# Substitutions in an antibody Fv against a GmrSD domain protein

The antibody covers a surface of short helices and loops, where acidic side chains lie among tyrosines and amides. The target is the GmrSD restriction endonucleases C-terminal domain-containing protein of *Alistipes putredinis*, possibly a single domain of it. All structures and binding outcomes here come from computational prediction, not laboratory measurement.

Target: MEKLHSPSVTSIYNDLQIEHIYLNTPKNGSIPLEFLSEEEYYSYVYRLGNVTLIESMINQAVNNYNDLSTDQWFYDKQSEYGKSSVCLTKLLDSKFYIGVNTALNRFKNDFQYNFTGWNKSSVEARQKILLELVFDTWRINDLRLDRVK

Starting Fv: VH: DVQLQESGPSLVKPSQTLSLTCSVTGDSISGKYWSWIRKFPGNRLEYMGYVRINGNAYYNPSLKSRISITRDTSKNQYYLDLNSVTTEDTATYYCANSNLQYWGQGTLVTVSA VL: DIVLTQSPATLSVTPGNSVSLSCRASQSVNNSLHWYQQKSHESPRLLIKYASKLHSGIPSRFSGSGSGTDFTLSINSVETEDFGMYFCQQGYGRHLTFGGGTKLEIK

Backbone model:
Amino acid sequence: MEKLHSPSVTSIYNDLQIEHIYLNTPKNGSIPLEFLSEEEYYSYVYRLGNVTLIESMINQAVNNYNDLSTDQWFYDKQSEYGKSSVCLTKLLDSKFYIGVNTALNRFKNDFQYNFTGWNKSSVEARQKILLELVFDTWRINDLRLDRVK
Amino acid sequence: DVQLQESGPSLVKPSQTLSLTCSVTGDSISGKYWSWIRKFPGNRLEYMGYVRINGNAYYNPSLKSRISITRDTSKNQYYLDLNSVTTEDTATYYCANSNLQYWGQGTLVTVSA
Amino acid sequence: DIVLTQSPATLSVTPGNSVSLSCRASQSVNNSLHWYQQKSHESPRLLIKYASKLHSGIPSRFSGSGSGTDFTLSINSVETEDFGMYFCQQGYGRHLTFGGGTKLEIK
């Protein structure tokens, strides 16, 4: 007989949420010192390169690591990102290893998708990679959208 | 202003546990990381580790089997325990905030029989 | 671990002269390199953050430069209060490390 605590309910906990790698709402009001202003900081927070999808349980865990006044916050988040089933999130863990000649290892090498820290150039580099993937996927007459005349 | 102050014994015998307290005023320790650093005779500084927002800790691998960093948010304090000390653990011990901007005064701990 | 090598180990200078202290990293730390001063019986004092950003309240005679692996702390017109130890510290790697220090002393 079906009951209110059916096992299928627990699979819903894996819903995807938006993670801002640079925190959208810094808890202590601090922004990293490489940014000239709050306006510049938030212009990076909202970039595609700073946004990823993550399971709600992992998202709850990464909230424990949002002290942007230290350089160590990204390393702490990486261990949680490595648990994700979302490939582009999983690969933010620079220590991730899944064997030789896997599709994920080839992707990391082909696109240089390796982040040992998080800064402006990291956001820009990831965004460039994501845009290449988008344009390789969406085409008009076999031409990439950034090359359509 | 944030102020940090170390307290604990100045003399510890070999094989014992070195236990220190950092008292923080002017800021809450909740929601931030907090660090321990030590300076050996001869001016070598060593970063020991930090306690995170959820109370778990990161440790320097060279110390991992011997070190514990904990906190008590109700007292606004965090702690260092270093087990099985030797004379080579003689150092000045500092607590500091996450970006090492605010440091305590330091406390010299001598490990001697 | 990222090793930071400071040189010289000791630097003797007459007050009023300018000096430069070197810090070299065993691998790139980008700009995550910070400078501290420590006088006898005091705690370390942050001088320069992120290679070149002067910390609030630090005199403008202090400046920092460099990126990647090679960094320099410069003191223009050294004053008697500037004598003491100087340490570099990197925050880029998983394990924060400090340089061995440079002692700035009166000539």
């Amino acid at each position: 007989m079906e009951k209110l605590h059916s096992p299928s309910v627990t699979s819903i906990y894996n819903d995807l949420q938006i993670e801002h790698i640079y925190l959208n709402t810094p808890k202590n009001g601090s922004i990293p010192l490489e940014f000239l202003s709050e306006e510049e900081y938030y212009s990076y927070v909202y970039r595609l390169g700073n946004v990823t999808l993550i399971e709600s349980m992992i998202n709850q865990a990464v909230n424990n690591y949002n002290d942007l006044s230290t350089d160590q916050w990204f390393y702490d988040k990486q261990s949680e990102y490595g648990k994700s089933s979302v490939c582009l999130t999983k690969l933010l863990d620079s220590k991730f290893y899944i064997g030789v000649n896997t599709a994920l290892n080839r992707f990391k090498n082909d696109f240089q998708y390796n982040f040992t820290g998080w800064n402006k150039s990291s956001v820009e580099a990831r965004q460039k990679i994501l845009l290449e993937l988008v344009f390789d996927t969406w085409r008009i007459n076999d031409l990439r959208l950034d090359r359509v005349k | 202003d944030v102020q940090l102050q170390e307290s604990g014994p100045s003399l510890v015998k070999p094989s014992q546990t070195l236990s220190l307290t950092c008292s923080v005023t002017g800021d809450s320790i909740s929601g931030k990381y907090w660090s321990w650093i030590r300076k050996f005779p001869g001016n070598r500084l060593e970063y020991m580790g930090y306690v995170r927002i959820n109370g778990n800790a990161y440790y320097n691998p060279s110390l991992k089997s011997r070190i514990s960093i904990t906190r008590d948010t109700s007292k606004n304090q965090y702690y260092l325990d270093l087990n099985s000390v030797t004379t080579e653990d003689t150092a000045t011990y500092y607590c500091a905030n996450s970006n090492l901007q605010y440091w305590g005064q330091g406390t010299l701990v001598t490990v001697s029989a | 671990d990222i090793v930071l090598t400071q040189s010289p180990a000791t630097l003797s200078v007459t007050p009023g002269n300018s000096v430069s202290l070197s810090c070299r990293a065993s691998q790139s730390v980008n700009n995550s390199l910070h400078w501290y001063q420590q006088k006898s019986h005091e705690s370390p004092r942050l001088l320069i953050k992120y290679a070149s950003k002067l910390h609030s309240g630090i005199p403008s005679r202090f400046s920092g430069s460099g990126s990647g692996t090679d960094f320099t702390l410069s003191i223009n017109s050294v004053e008697t209060e500037d004598f003491g130890m100087y340490f570099c510290q990197q925050g880029y790697g998983r394990h924060l490390t400090f340089g061995g220090g440079t002692k700035l002393e009166i000539k």

Numbering is sequential along each chain. Each variant is compared with the parent sequence, the best design up to that point.

## Heavy-chain Tyr33→Thr and Arg52→Gln

Tyr33 (CDR-H1) lies against target Tyr65 and Thr70 and hydrogen-bonds to Asp67 and Asp76. Arg52 (CDR-H2) meets target Tyr65 and forms a salt bridge with Asp76. Predicted affinity decreases sharply, and the variant cannot be placed reliably. Removing both ring and charge probably leaves target Asp76 poorly paired.

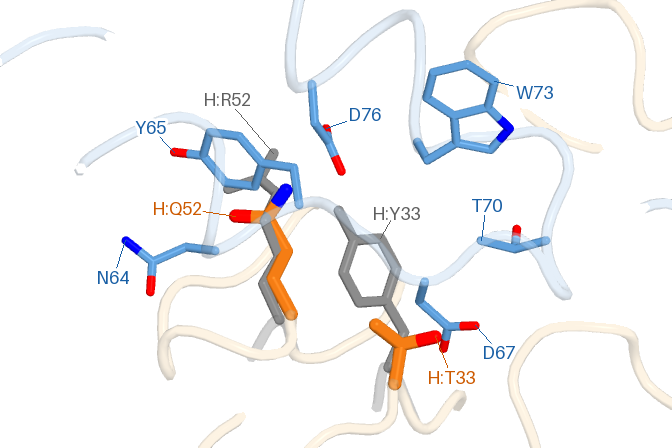
Heavy-chain Tyr33→Thr and Arg52→Gln are laid onto the parent pose near target Tyr65 and Asp76, with old side chains gray, new ones orange and target residues blue. Here and below, any dashes link polar atoms that lie close in one sampled model; the text counts only contacts that most of the models share.

## Light-chain Lys49→Tyr and Arg94→Ser

Framework Lys49 rests on target Leu33. Arg94 (CDR-L3) hydrogen-bonds to target Gln72, lies along Tyr75 and pairs with Asp76. The variant is predicted to bind worse, and its position is uncertain. Serine lacks arginine's reach and charge, a plausible cause, though Tyr49 may contribute.

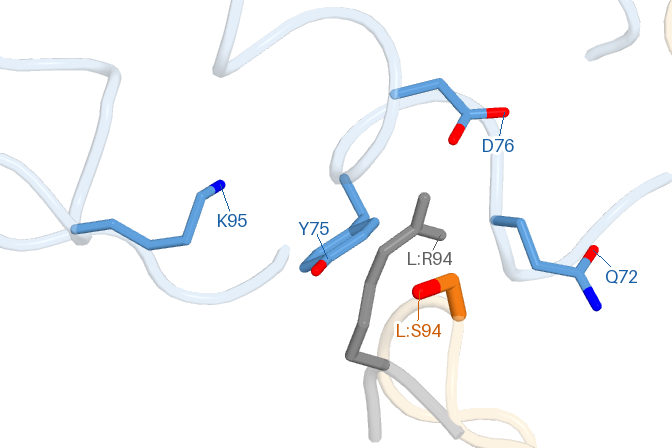
Light-chain Arg94→Ser is shown with target Gln72, Tyr75 and Asp76.

## Heavy-chain Tyr33→Trp and Ile53→His

Tyr33 bonds to target Asp67 and Asp76, while Ile53 (CDR-H2) sits against target Asn64, Tyr65 and Asn66. These substitutions are computed to be strongly unfavorable, with no dependable binding geometry. Tryptophan may be unable to reproduce tyrosine's fit and hydroxyl bond, and histidine may suit the isoleucine site poorly.

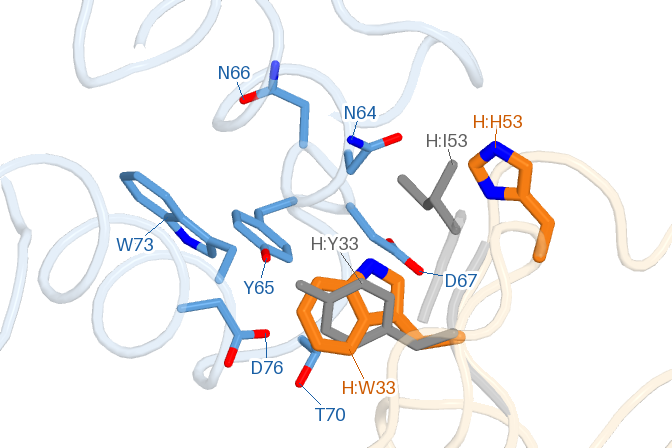
Heavy-chain Tyr33→Trp and Ile53→His are overlaid on the parent pose beside target Asn64, Tyr65 and Asp76.

## Light-chain Ser32→Arg and Lys53→Arg

Ser32 (CDR-L1) only grazes target Asp71, and Lys53 (CDR-L2) hydrogen-bonds to the backbone of target Leu33. Predicted affinity increases, and this variant becomes the parent sequence.

Arg32 forms salt bridges with target Glu34 and Asp71 and bonds to the Trp118 backbone. Arg53 keeps the backbone bond and also reaches target Leu36. Hydrogen bonds from light-chain Tyr50 to target Asp71, and from Gly93 and the Arg94 side chain to target Gln72, drop out. Added positive charge plausibly suits this acidic patch, but neither substitution is tested alone.

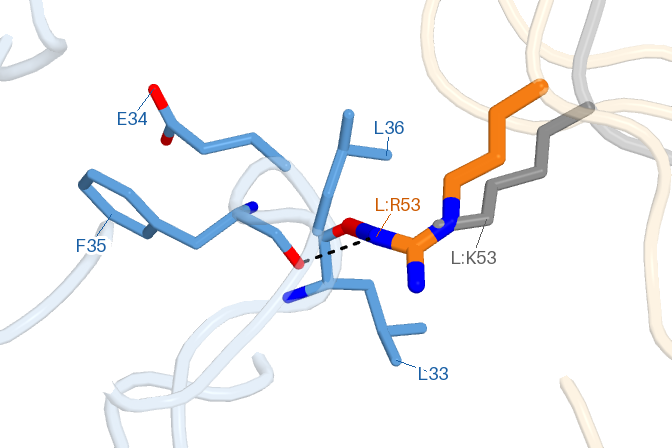
Light-chain Lys53→Arg appears beside target Leu33 and Leu36.

## Heavy-chain Tyr33→Ser and light-chain Arg32→Ser

Tyr33 spans target Tyr65, Asp67, Thr70 and Asp76, and Arg32 bridges target Glu34 and Asp71. The pair is expected to hurt binding severely, and no clear complex emerges. Since the starting design docks with Ser32, loss of the tyrosine is the likelier cause.

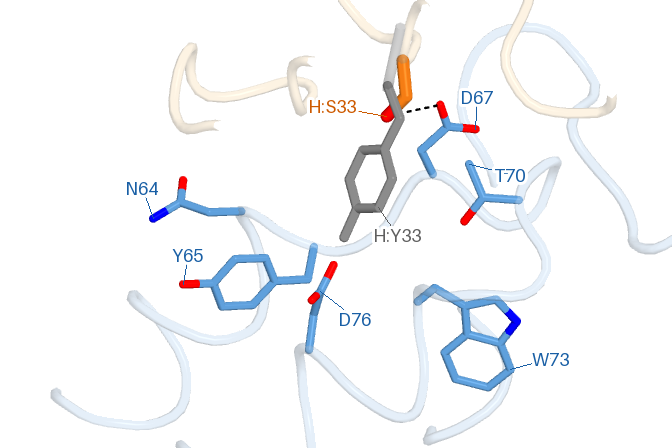
Heavy-chain Tyr33→Ser is shown with target Tyr65, Asp67, Thr70 and Asp76.

## Heavy-chain Tyr33→Phe and Arg52→Ile

Both original residues contact target Tyr65 and bond to Asp76. The variant is predicted to bind far worse, and its placement is unresolved. Phenylalanine keeps the ring, but neither new side chain can donate a hydrogen bond, which probably strands the target carboxylate.

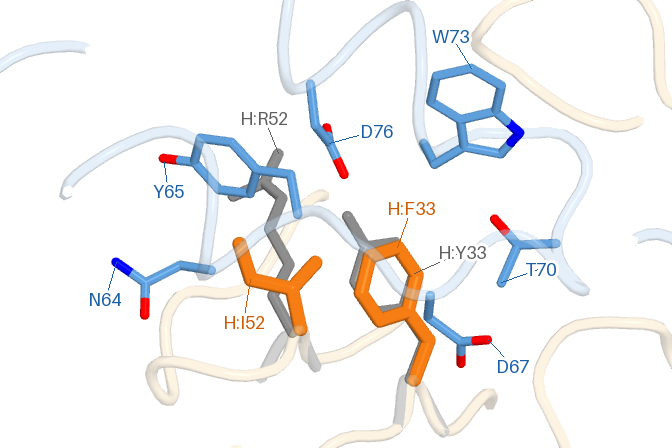
Heavy-chain Tyr33→Phe and Arg52→Ile are superimposed on the parent pose near target Tyr65 and Asp76.

## Heavy-chain Ser98→Tyr and light-chain Tyr50→Trp

Ser98 (CDR-H3) hydrogen-bonds to target Asp67 and Ser69, and Tyr50 (CDR-L2) lies against target Leu33 and Glu34. Together the substitutions are predicted to diminish binding greatly. With no trustworthy model of the complex, crowding by either rigid ring is only a possibility.

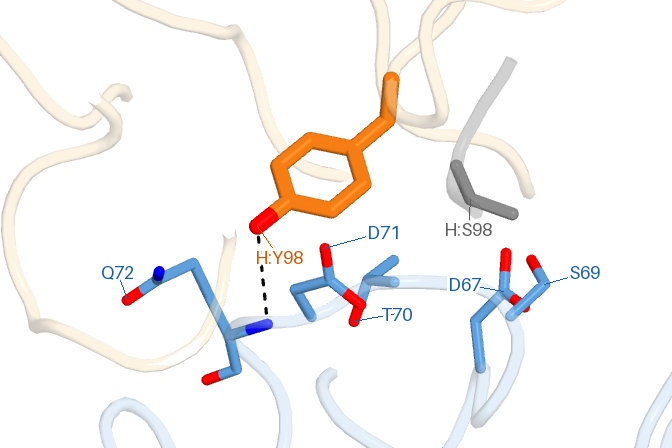
Heavy-chain Ser98→Tyr is drawn beside target Asp67, Ser69 and Thr70.

## Heavy-chain Ser30→Asp and Gly31→Asp

In CDR-H1, Ser30 makes no persistent contact and Gly31 brushes target Asn28 and Asp67. Predicted affinity is essentially unchanged, so the parent stays. Asp30 remains free and Asp31 just reaches target Asn28, suggesting a tolerant rim. Light-chain Arg32 and Tyr50 lose contact with target Glu34 without evident cost.

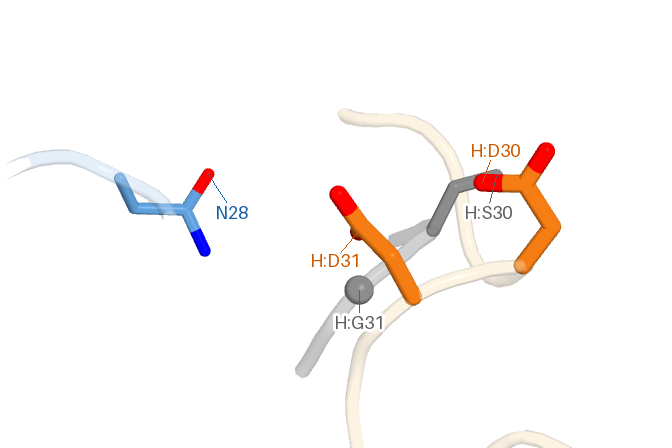
Heavy-chain Ser30→Asp and Gly31→Asp are shown with target Asn28.

## Heavy-chain Ile53→Trp and light-chain Tyr92→Phe

Ile53 touches target Asn64 and Asn66. Tyr92 (CDR-L3) hydrogen-bonds to target Thr116 and, through its own backbone, to Tyr75. Predicted affinity falls steeply, and the Fv finds no convincing position. Tryptophan may be too bulky for the isoleucine site, although the accompanying hydroxyl loss is not tested separately.

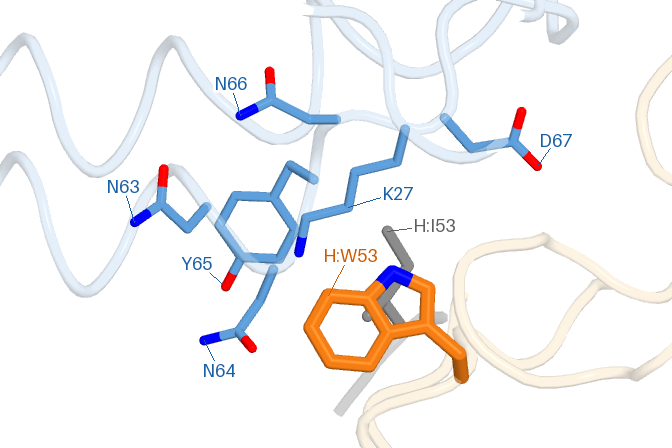
Heavy-chain Ile53→Trp is laid onto the parent pose near target Asn64 and Asn66.

## Heavy-chain Ser98→Lys and light-chain Arg94→Trp

Ser98 bonds to target Asp67 and Ser69, while Arg94 engages target Gln72, Tyr75 and Asp76. This combination is computed to be highly unfavorable and yields no reliable arrangement. Tryptophan cannot replace the salt bridge, a likely cost, and lysine's share is unknown.

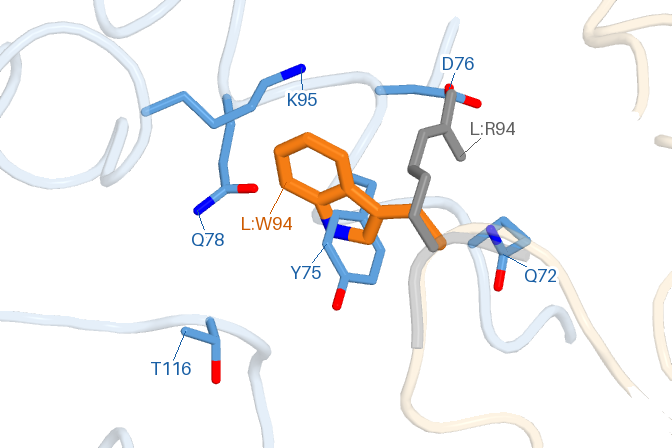
Light-chain Arg94→Trp is overlaid on the parent pose with target Gln72, Tyr75 and Asp76.

## Light-chain Tyr92→Gly and Gly93→Glu

Tyr92 bonds to target Tyr75 and Thr116, and Gly93 lightly contacts target Gln72 and Tyr75. The substitutions are predicted to boost binding, and both pass into the parent sequence.

Gly92 keeps the backbone bond to target Tyr75 but loses Thr116, and Glu93 stays marginal. Neighboring Arg94 now lies against target Gln72 and bonds to the Tyr75 backbone, replacing a bond from its own backbone. Light-chain Tyr50 leaves target Glu34. The new side chains' contacts do not explain the gain; the altered loop may seat Arg94 better.

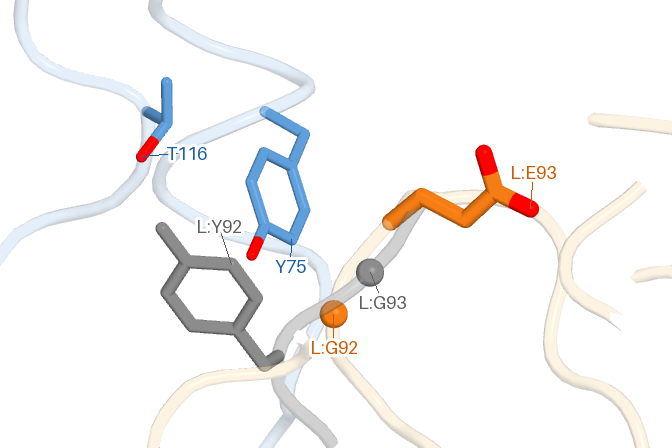
Light-chain Tyr92→Gly and Gly93→Glu appear with target Tyr75 and Thr116.

## Light-chain Gly91→Lys and Arg94→His

Gly91 (CDR-L3) skims target Asp71 and Tyr75, while Arg94 holds target Gln72, Tyr75 and Asp76. The variant is predicted to bind much worse and cannot be docked with confidence. Histidine, shorter and mostly neutral, probably forfeits the salt bridge, and lysine may lack room.

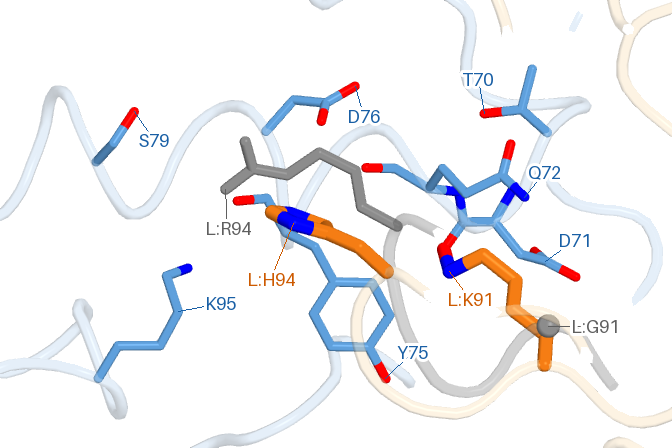
Light-chain Gly91→Lys and Arg94→His are shown with target Asp71, Gln72, Tyr75 and Asp76.

## Light-chain Arg32→Gly and Tyr50→Ser

Arg32 pairs with target Glu34 and Asp71, and Tyr50 rests on target Leu33. The computed effect is about neutral, and the parent is retained. Neither new residue holds a contact, and Arg94 loses its bond to the target Tyr75 backbone. Light-chain Gln89 gains a hydrogen bond to target Asp71, perhaps compensating. The Arg32 salt bridges thus appear dispensable in this background.

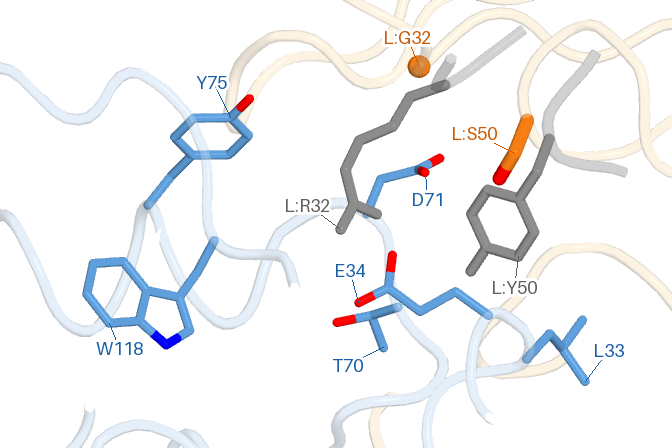
Light-chain Arg32→Gly and Tyr50→Ser are drawn with target Leu33, Glu34 and Asp71.

## Heavy-chain Ser98→Glu and light-chain Arg53→Lys

Ser98 hydrogen-bonds to target Asp67, and Arg53 to the target Leu33 backbone. Predicted binding holds level, so neither substitution is kept. Glu98 fits against target Asp67, Ser69 and Thr70, despite the like charge of Asp67, while Lys53 scarcely reaches Leu33. Light-chain Arg32 loses target Glu34, and Arg94 its bond to the Tyr75 backbone. New packing, including heavy-chain Ile53 on target Tyr65 and light-chain His34 on target Asp71, may offset these costs.

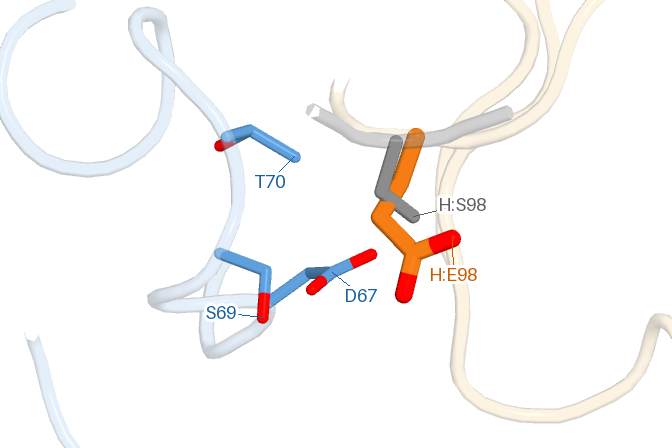
Heavy-chain Ser98→Glu is shown beside target Asp67, Ser69 and Thr70.

## Heavy-chain Asn56→Thr and light-chain Tyr50→Arg

Asn56 (CDR-H2) makes slight contact with target Tyr65, and Tyr50 lies on target Leu33. The pair is expected to make little difference, and the parent stands. Thr56 has no lasting contact. Arg50 forms a salt bridge with target Glu34 as light-chain Arg32 loses its own, apparently an even exchange.

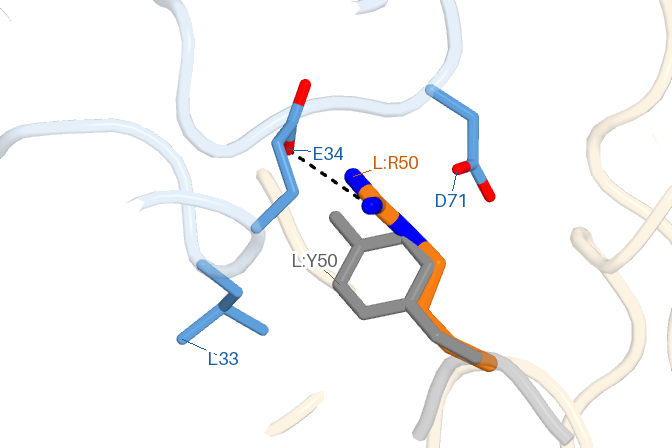
Light-chain Tyr50→Arg appears with target Leu33, Glu34 and Asp71.

## The resulting design

The best design carries light-chain Ser32→Arg, Lys53→Arg, Tyr92→Gly and Gly93→Glu, with the heavy chain unchanged. It is predicted to bind far better than the starting Fv, with moderate confidence in the modelled interface.

Final Fv: VH: DVQLQESGPSLVKPSQTLSLTCSVTGDSISGKYWSWIRKFPGNRLEYMGYVRINGNAYYNPSLKSRISITRDTSKNQYYLDLNSVTTEDTATYYCANSNLQYWGQGTLVTVSA VL: DIVLTQSPATLSVTPGNSVSLSCRASQSVNNRLHWYQQKSHESPRLLIKYASRLHSGIPSRFSGSGSGTDFTLSINSVETEDFGMYFCQQGGERHLTFGGGTKLEIK

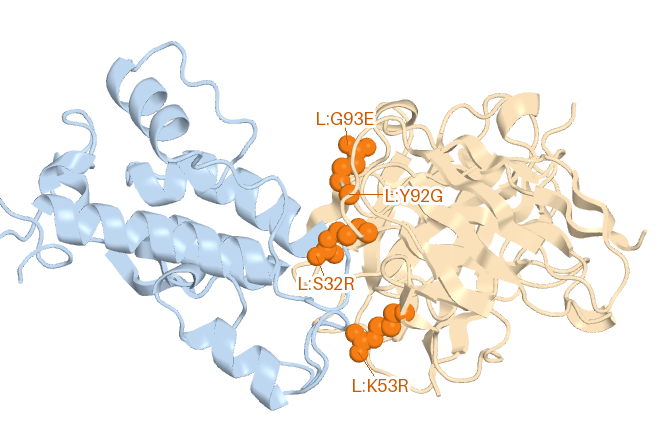
The final complex shows the target in pale blue, the binder in pale orange and side chains differing from the start as orange spheres.

## What the predictions favor

The interface centers on target Asp76 and nearby Tyr65, Asp67, Gln72 and Tyr75. The predictions favor tyrosine at heavy-chain 33, for its ring and hydroxyl, and long, positively charged arginines at heavy-chain 52 and light-chain 94. Every variant replacing one of these fares worse, though always alongside a second substitution. Heavy-chain Tyr50, never varied, also bonds to target Asp76.

The patch around target Leu33, Glu34 and Asp71 is more permissive. Arginines at light-chain 32 and 53 are favored as a pair, yet each can be replaced in some combination with little predicted effect. Light-chain Gly92 with Glu93 is also favored, and heavy-chain 30, 31 and 56 tolerate the changes tried.

The predictions chiefly argue against removing the partners of target Asp76. More tentatively, they disfavor rings at heavy-chain 53, tyrosine or lysine at heavy-chain 98, tryptophan at light-chain 50 and lysine at light-chain 91.